# Mutations in a nanobody designed against SdhE

The target is the FAD assembly factor SdhE from Hyphomicrobiales, a small protein that helps attach flavin to succinate dehydrogenase. The site combines a hydrophobic, mostly helical patch with an acidic side chain at its edge and a short stretch of exposed backbone. All structures and effects on binding described here come from prediction, not from experiment.

Target sequence: MNSQDVRLKRAYYRACHRGTKEMDWMLGRFAGAALETMNHDDLTTFEELIALPEPLIDAMLKGAAHADGSMADMIARIRRHHGMDTPTA

Starting nanobody: DVQLVESGGGLVQPGGSLRLSCAASESTISGYYMAWYRQGPGEQRELVAVITVSGFTIYADSVKGRFTISRDNAKNMVYLLMSNLRPEDTAVYYCNRFGGTPWGQGTQVTVSS

The two are predicted to dock like this:
Amino acid sequence: MNSQDVRLKRAYYRACHRGTKEMDWMLGRFAGAALETMNHDDLTTFEELIALPEPLIDAMLKGAAHADGSMADMIARIRRHHGMDTPTA
Amino acid sequence: DVQLVESGGGLVQPGGSLRLSCAASESTISGYYMAWYRQGPGEQRELVAVITVSGFTIYADSVKGRFTISRDNAKNMVYLLMSNLRPEDTAVYYCNRFGGTPWGQGTQVTVSS
């Protein structure tokens, strides 16, 4: 098994095991759809995103916290995957 | 155990700027996410900004566009540049290795006329 496969499997596992069913689903479903198509930079971005605490990830998904650069783009991709294009308040 | 010492706070007028510093010792910051928090009078401590290992930054909505977090791993330092300060930014500011270290004494920022 090459190092790329190990990275993908680890990232998928971490995305699916967040400690709440809601976040498991949010990140795990996105990862299942998108991980294998990520380039190196996207995968690095995703890995650093999922290493953040759940409250901060949740805040970014809801618009209560704001990332820069490719992390902002990654948050937008996750939001689109789940139909969250419109701010909730 | 990493030890973190905040400095750079002070009294400033609305619209002013300050740069906070966080000096780390006893352990490196270079493999860790770093963050600034603040605690206003009678309030709970709240997250202000995060900087990741690769240098991505994340800001609370209330400070986006006004505050900038940065790091210098070679000097074992984290900074918070605060501009366009408002009275509601008045707080004790703390840095921390994200979720994992004892809190320092913090540095007081007071924004008033």

Residues are numbered sequentially along each chain, not by an antibody scheme. In the starting model, binder Tyr33 of CDR1 lies against target Glu48, Ala51 and Leu52, while Phe98 of CDR3 covers target Pro53 and Leu56. CDR2 supplies much of the rest: Thr52 and Ser54 hydrogen-bond to target Glu48, Ile58 rests on the hydrophobic patch, and the backbones of Thr57 and Tyr59 pair with those of target Asp68 and His66. Every mutation is in the binder, and each mutant is made from and compared with the working design, the best sequence up to that point.

## Val53Arg

Val53Arg scores about level with the starting design. This CDR2 valine only grazes target Glu48, and arginine does likewise, forming no salt bridge despite its complementary charge. Valine stays.

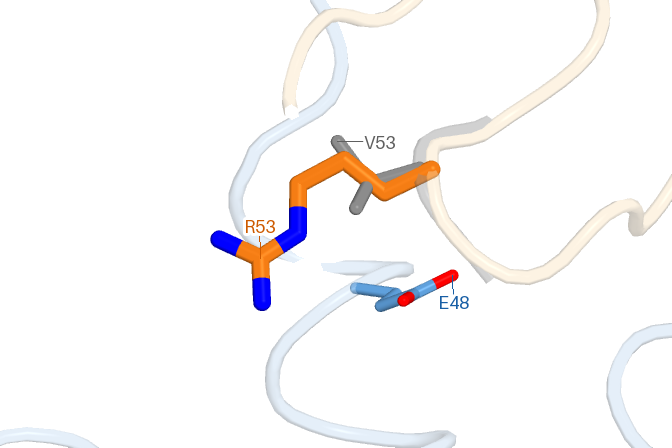
Val53Arg beside target Glu48, with the old side chain in gray, the new one in orange and the target in blue. These views use one predicted model apiece and draw its polar contacts as dashes; some don't hold up in repeat predictions, and the text doesn't count them.

## Ile58Phe and Phe98Trp

The mutant combining Ile58Phe and Phe98Trp is a far poorer predicted binder and is discarded. Ile58 had fitted against target Leu52, Leu56, Met60, Ala67 and Met71, with Phe98 on Pro53 and Leu56; now no reliable complex emerges. Both replacements are larger, so crowding is plausible, although either could be responsible.

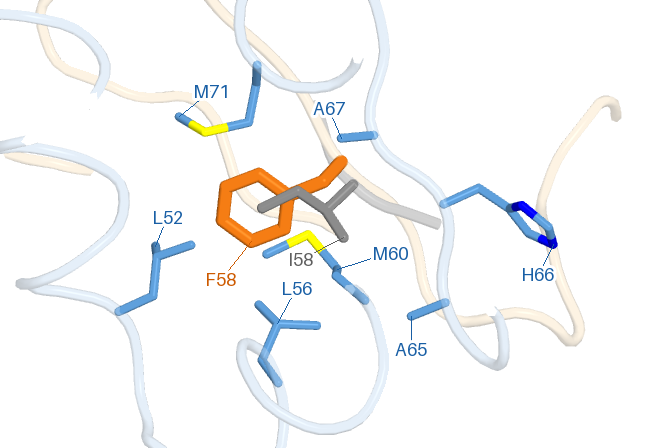
Ile58Phe among target Leu52, Leu56, Met60, Ala67 and Met71.

## Tyr33Gln and Ile58Glu

Together, Tyr33Gln and Ile58Glu score far below the working design and are dropped. The model cannot place this nanobody with confidence. Glutamine removes the ring that covered target Ala51 and Leu52, while glutamate would bring a charge into the hydrophobic patch. Both could be costly, and their effects cannot be separated.

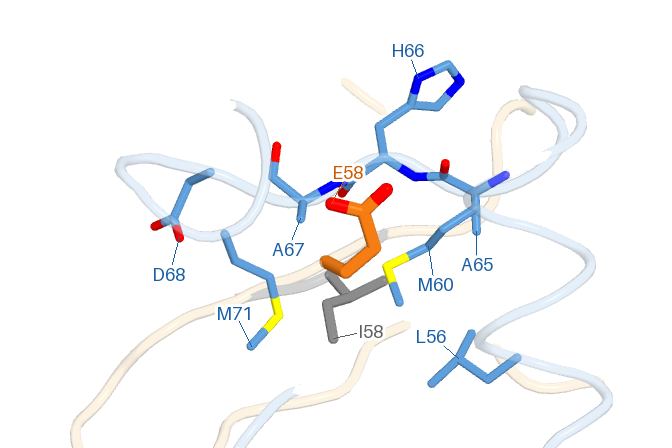
Ile58Glu, laid onto the earlier design's pose, near target Leu56, Met60, Ala67 and Met71.

## Phe56Ser and Thr57Ser

With Phe56Ser and Thr57Ser, the nanobody is a better predicted binder, and this mutant becomes the working design. In CDR2, Phe56 had touched target Thr45, Glu48, Ser70 and Met71, whereas serine reaches only Met71. Ser57 keeps the backbone pairing with target Asp68 but loses threonine's other hydrogen bonds to it. Binder Thr52 now packs against target Glu48, and Ile58 loses Met71. These contacts, mostly losses, do not explain the gain, and neither mutation can be credited alone.

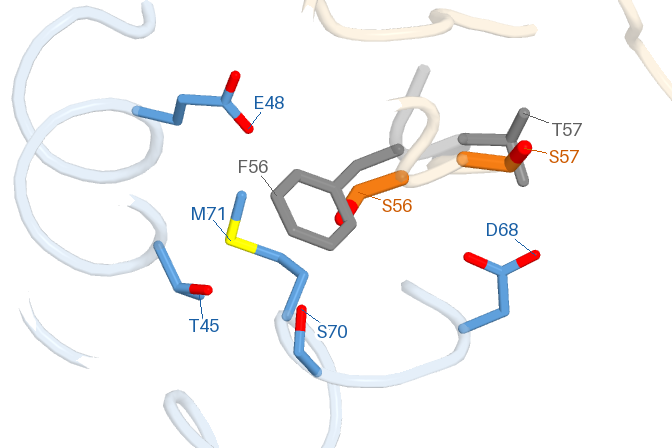
Phe56Ser and Thr57Ser with target Thr45, Glu48, Asp68, Ser70 and Met71.

## Ser56Lys

Ser56Lys leaves predicted binding essentially unchanged, so serine is retained. Lysine still touches target Met71, and adds packing and a hydrogen bond with Thr45 and a salt bridge with Glu48. The cost of desolvating and ordering a flexible, charged side chain may offset these additions.

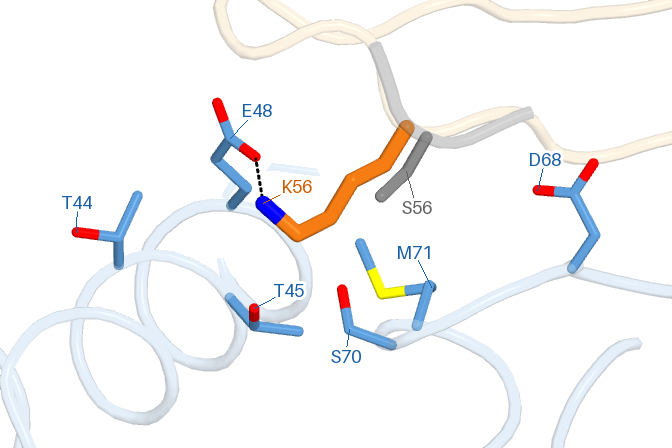
Ser56Lys near target Thr45, Glu48 and Met71.

## Tyr33Val and Tyr59Phe

The Tyr33Val and Tyr59Phe mutant scores below the working design and is set aside. Valine reaches only target Leu52, giving up tyrosine's contacts with Glu48 and Ala51, while Phe59 preserves the backbone bond to target His66. Binder Phe98 gains target Leu56, but Leu47, Ser56 and Ile58 lose Leu56, Met71 and Leu52, respectively. The shorter side chain at 33 is the likelier cause, though it is not tested alone.

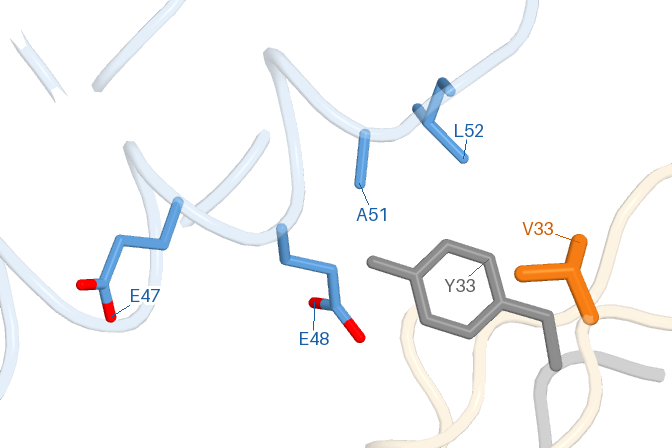
Tyr33Val beside target Glu48, Ala51 and Leu52.

## Tyr33Trp and Ser57Asn

Pairing Tyr33Trp with Ser57Asn gives a much poorer predicted binder, which is not kept. No dependable pose remains to replace the contacts of Tyr33 with target Glu48, Ala51 and Leu52, or of Ser57 with Asp68. The indole may be too large for that surface, but asparagine could also disturb the backbone pairing.

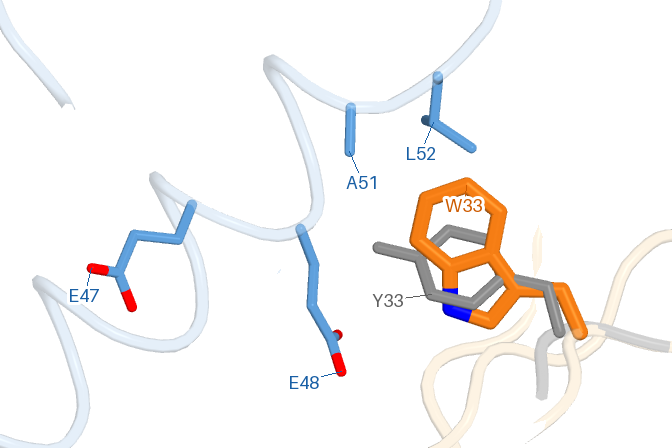
Tyr33Trp with target Glu47, Glu48, Ala51 and Leu52.

## Val50Gln and Thr52Ile

Val50Gln with Thr52Ile scores well below the working design, which stands. Before mutation, Val50 of CDR2 brushes target Leu56, and Thr52 both packs against and hydrogen-bonds to target Glu48. Afterwards, the binder's placement is uncertain. Isoleucine has no hydroxyl to offer the carboxylate, and glutamine puts a longer, polar group near a leucine; either might account for the fall.

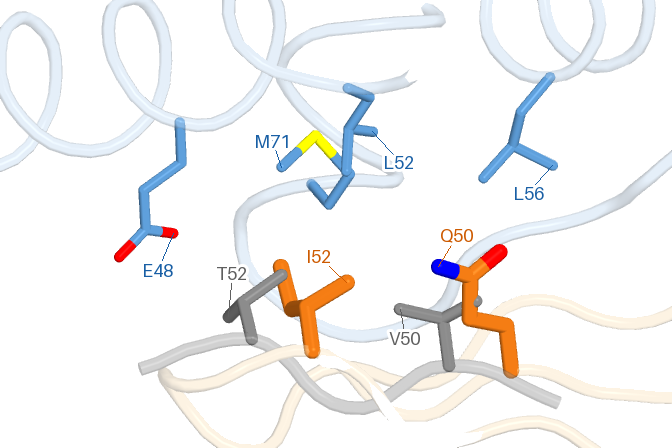
Val50Gln and Thr52Ile near target Glu48, Leu52, Leu56 and Met71.

## Ser54Lys

Ser54Lys is a far poorer predicted binder, and serine remains. This CDR2 residue hydrogen-bonds to target Glu48 through both its backbone and its side chain, whereas the lysine mutant has no convincing bound arrangement. The result suggests that Glu48 needs a short, precisely placed donor here, for which opposite charge is no substitute.

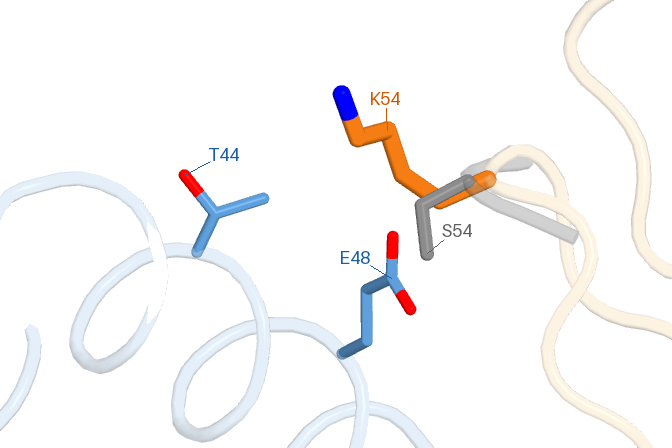
Ser54Lys near target Thr44 and Glu48.

## Ser57Leu

Ser57Leu scores below the working design and is not adopted. Leucine maintains the backbone pairing with target Asp68, and adds packing and another backbone hydrogen bond to that residue. However, binder Thr52 stops packing against target Glu48. A small shift in CDR2 may outweigh the local gains, but the contacts do not settle the cause.

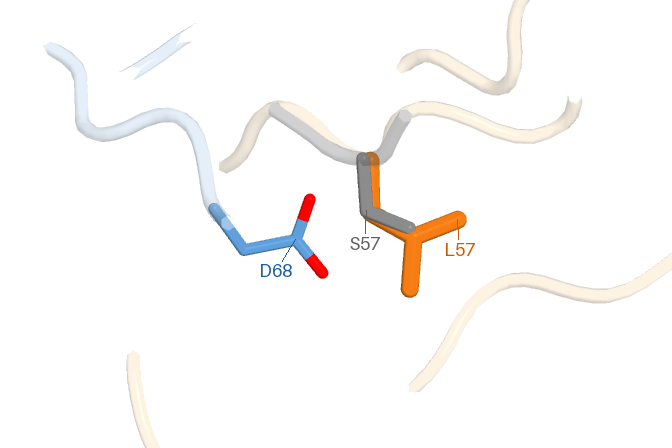
Ser57Leu beside target Asp68.

## Tyr33Phe and Thr52Asn

The combination of Tyr33Phe and Thr52Asn is a much poorer predicted binder, leaving the working design in place. Both original residues hydrogen-bond to target Glu48, Tyr33 to its backbone, and the mutant yields no trustworthy pose. Phenylalanine lacks the hydroxyl and asparagine presents its donor differently from threonine, but this pair alone cannot show which matters.

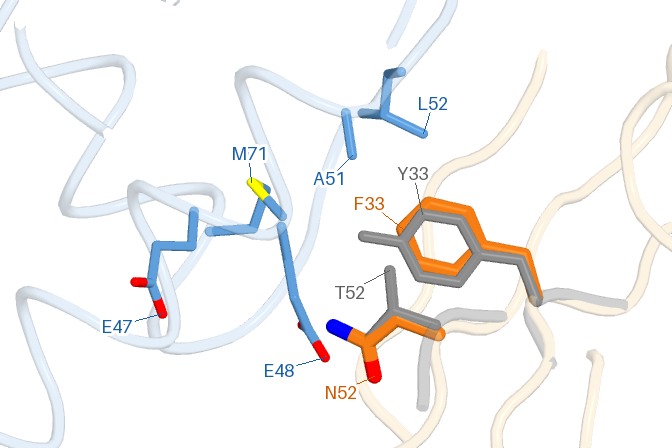
Tyr33Phe and Thr52Asn, laid onto the earlier design's pose, near target Glu48, Ala51, Leu52 and Met71.

## Val53Lys

Val53Lys makes no appreciable difference to predicted binding and is not carried forward. Like valine and arginine, lysine has only marginal contact with target Glu48. Being near an acidic residue is apparently not enough to make a positive charge useful.

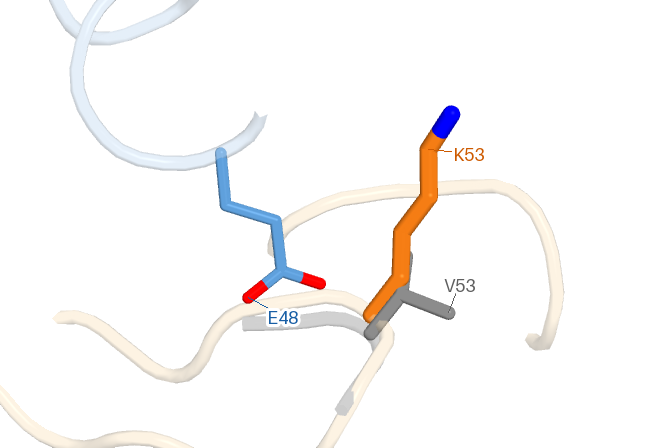
Val53Lys beside target Glu48.

## Ser56Thr

Ser56Thr produces a poorer predicted binder, so serine is kept. Threonine touches target Met71 as serine does, and binder Phe98 gains target Leu56, but binder Tyr33 and Thr52 both lose their packing against Glu48. Since the longer lysine is tolerated here, branching close to the backbone is a more plausible problem than size.

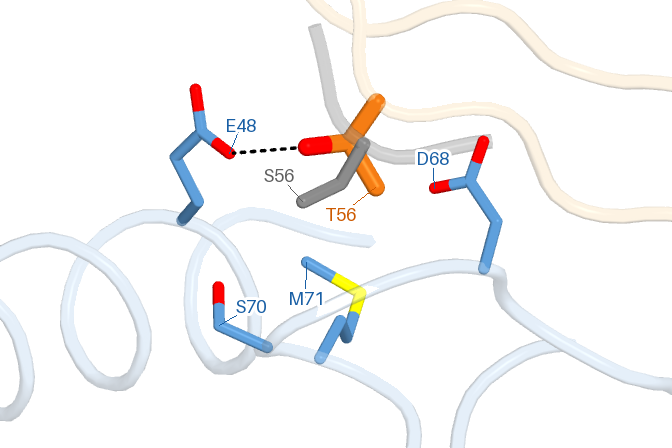
Ser56Thr with target Glu48, Asp68, Ser70 and Met71.

## Ile58His

Ile58His scores far below the working design and is rejected. Isoleucine nestles among target Leu52, Leu56, Met60 and Ala67, while histidine leaves the complex without a well-defined pose. A flat, polar ring probably suits this patch badly in both shape and chemistry. The equally poor paired mutants carrying Phe58 or Glu58 are consistent with a preference for an aliphatic residue.

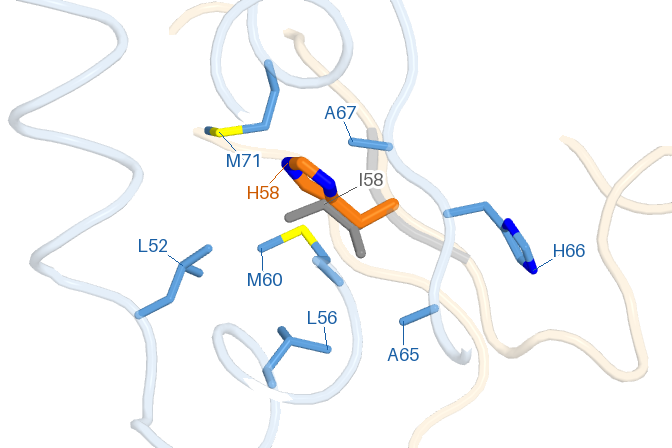
Ile58His, laid onto the earlier design's pose, among target Leu52, Leu56, Met60 and Ala67.

## Tyr33Phe

On its own, Tyr33Phe scores above the working design and replaces it. The ring still packs against target Glu48, Ala51 and Leu52. The hydrogen bond to the Glu48 backbone disappears, but the backbone of binder Val53 now bonds to Glu48. The ring therefore seems to be the useful part of tyrosine, and losing the hydroxyl may let the neighboring loop settle. This also implicates Thr52Asn in the earlier paired result, whether by itself or in combination.

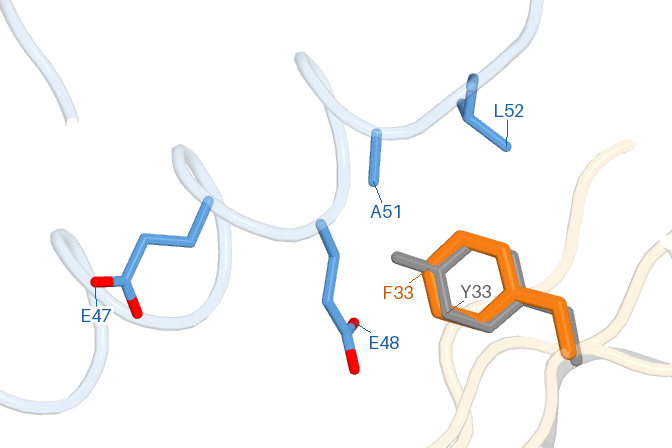
Tyr33Phe against target Glu48, Ala51 and Leu52.

## Val53Ile and Phe98Leu

Introducing Val53Ile and Phe98Leu gives a better predicted binder, and both are carried forward. Ile53 keeps the backbone hydrogen bond to target Glu48. Phe98, which by now lies on target Leu52 and Pro53, gives way to a leucine touching only Pro53, and binder Ser57 gains a backbone hydrogen bond to target Asp68. A smaller CDR3 side chain may ease the fit, but the contribution of each mutation is unresolved.

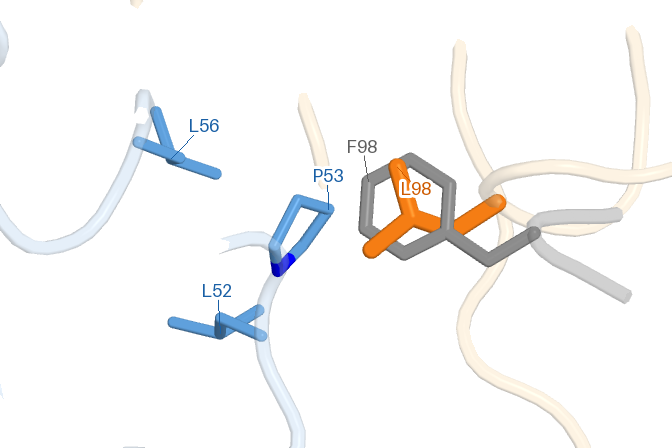
Phe98Leu near target Leu52, Pro53 and Leu56.

## Leu98Gly

Leu98Gly scores below the new working design, so leucine stays. Glycine makes no persistent contact with the target. Binder Phe33 picks up the vacated target Pro53 while losing Glu48 and Ala51; binder Val50 gains target Leu56, and Thr52 loses its packing on Glu48. A side chain at 98 appears to help hold the surrounding interface in position.

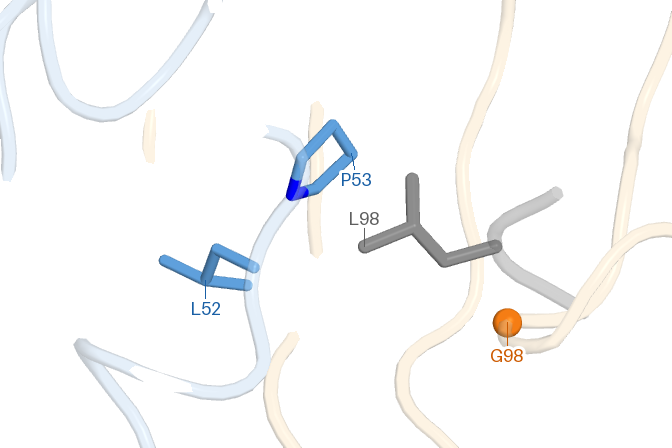
Leu98Gly beside target Leu52 and Pro53.

## Ser57Lys

Ser57Lys is neither a better nor a poorer predicted binder, and serine is retained. Lysine preserves the backbone hydrogen bonds to target Asp68 and packs against it without forming a salt bridge. The useful interaction here seems to run through the main chain.

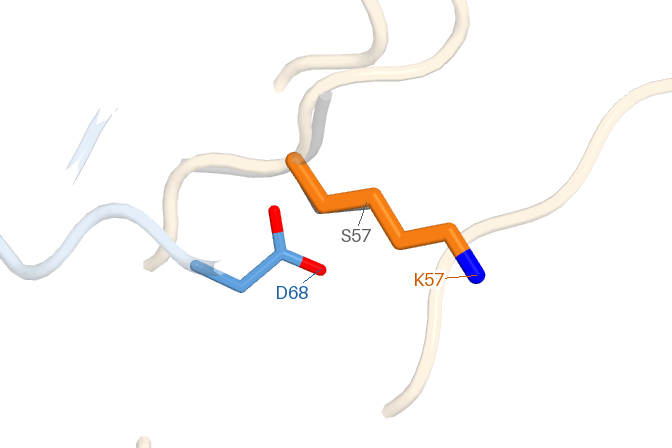
Ser57Lys beside target Asp68.

## Val50Thr and Ser57Gly

Val50Thr together with Ser57Gly scores about the same as the working design, which is unchanged. Threonine, similar in shape to valine, remains in only slight contact with target Leu52 and Leu56. Glycine keeps the backbone bonds to target Asp68, although binder Ser56 loses target Met71. This again suggests that the serine side chain at 57 is dispensable.

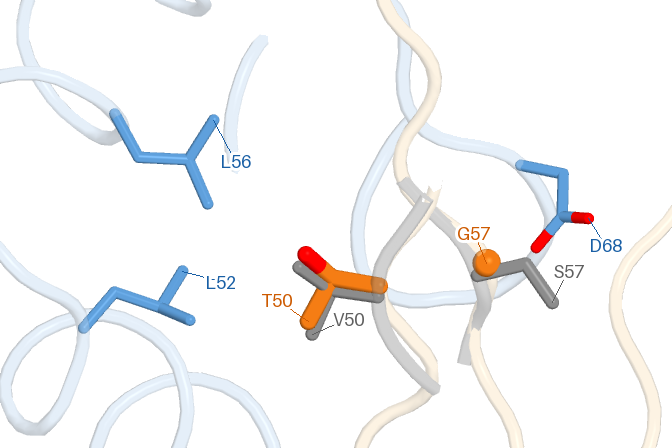
Val50Thr and Ser57Gly with target Leu52, Leu56 and Asp68.

## What the predictions favor against SdhE

The best design carries Tyr33Phe, Val53Ile, Phe56Ser, Thr57Ser and Phe98Leu. It is a far better predicted binder than the starting nanobody, and its interface is modelled with confidence.

Final sequence: DVQLVESGGGLVQPGGSLRLSCAASESTISGYFMAWYRQGPGEQRELVAVITISGSSIYADSVKGRFTISRDNAKNMVYLLMSNLRPEDTAVYYCNRLGGTPWGQGTQVTVSS

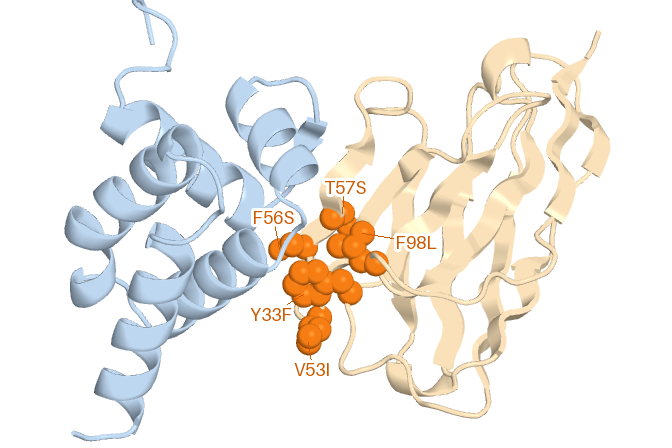
The final complex, with the target in pale blue, the binder in pale orange and the side chains that differ from the start as orange spheres.

On the target's hydrophobic surface, the predictions favor nonpolar side chains of well-matched size. Binder Ile58 covers target Leu52, Leu56, Met60 and Ala67, with framework Leu47 also on Leu56. Binder position 33 suits a plain phenyl ring against target Ala51 and Leu52, and position 98 a moderate side chain such as leucine on Pro53.

The favored polar contacts are short and precisely placed. Target Glu48 is held by the hydroxyls of binder Thr52 and Ser54 and by the CDR2 backbone. Target Asp68 and His66 pair with the backbone at binder positions 57 and 59, while framework Asp61 and Lys64, never varied, also meet His66. Serine serves at 56 and 57, and position 53 accepts varied side chains.

The predictions argue against histidine at 58, glycine at 98, threonine at 56, leucine at 57 and lysine at 54. Paired mutants also caution, less directly, against replacing Thr52, putting phenylalanine or glutamate at 58, or enlarging or removing the ring at 33. Positive charges near the target's acidic residues bring no predicted gain, so close fit and preserved hydrogen bonds are the better guides at this site.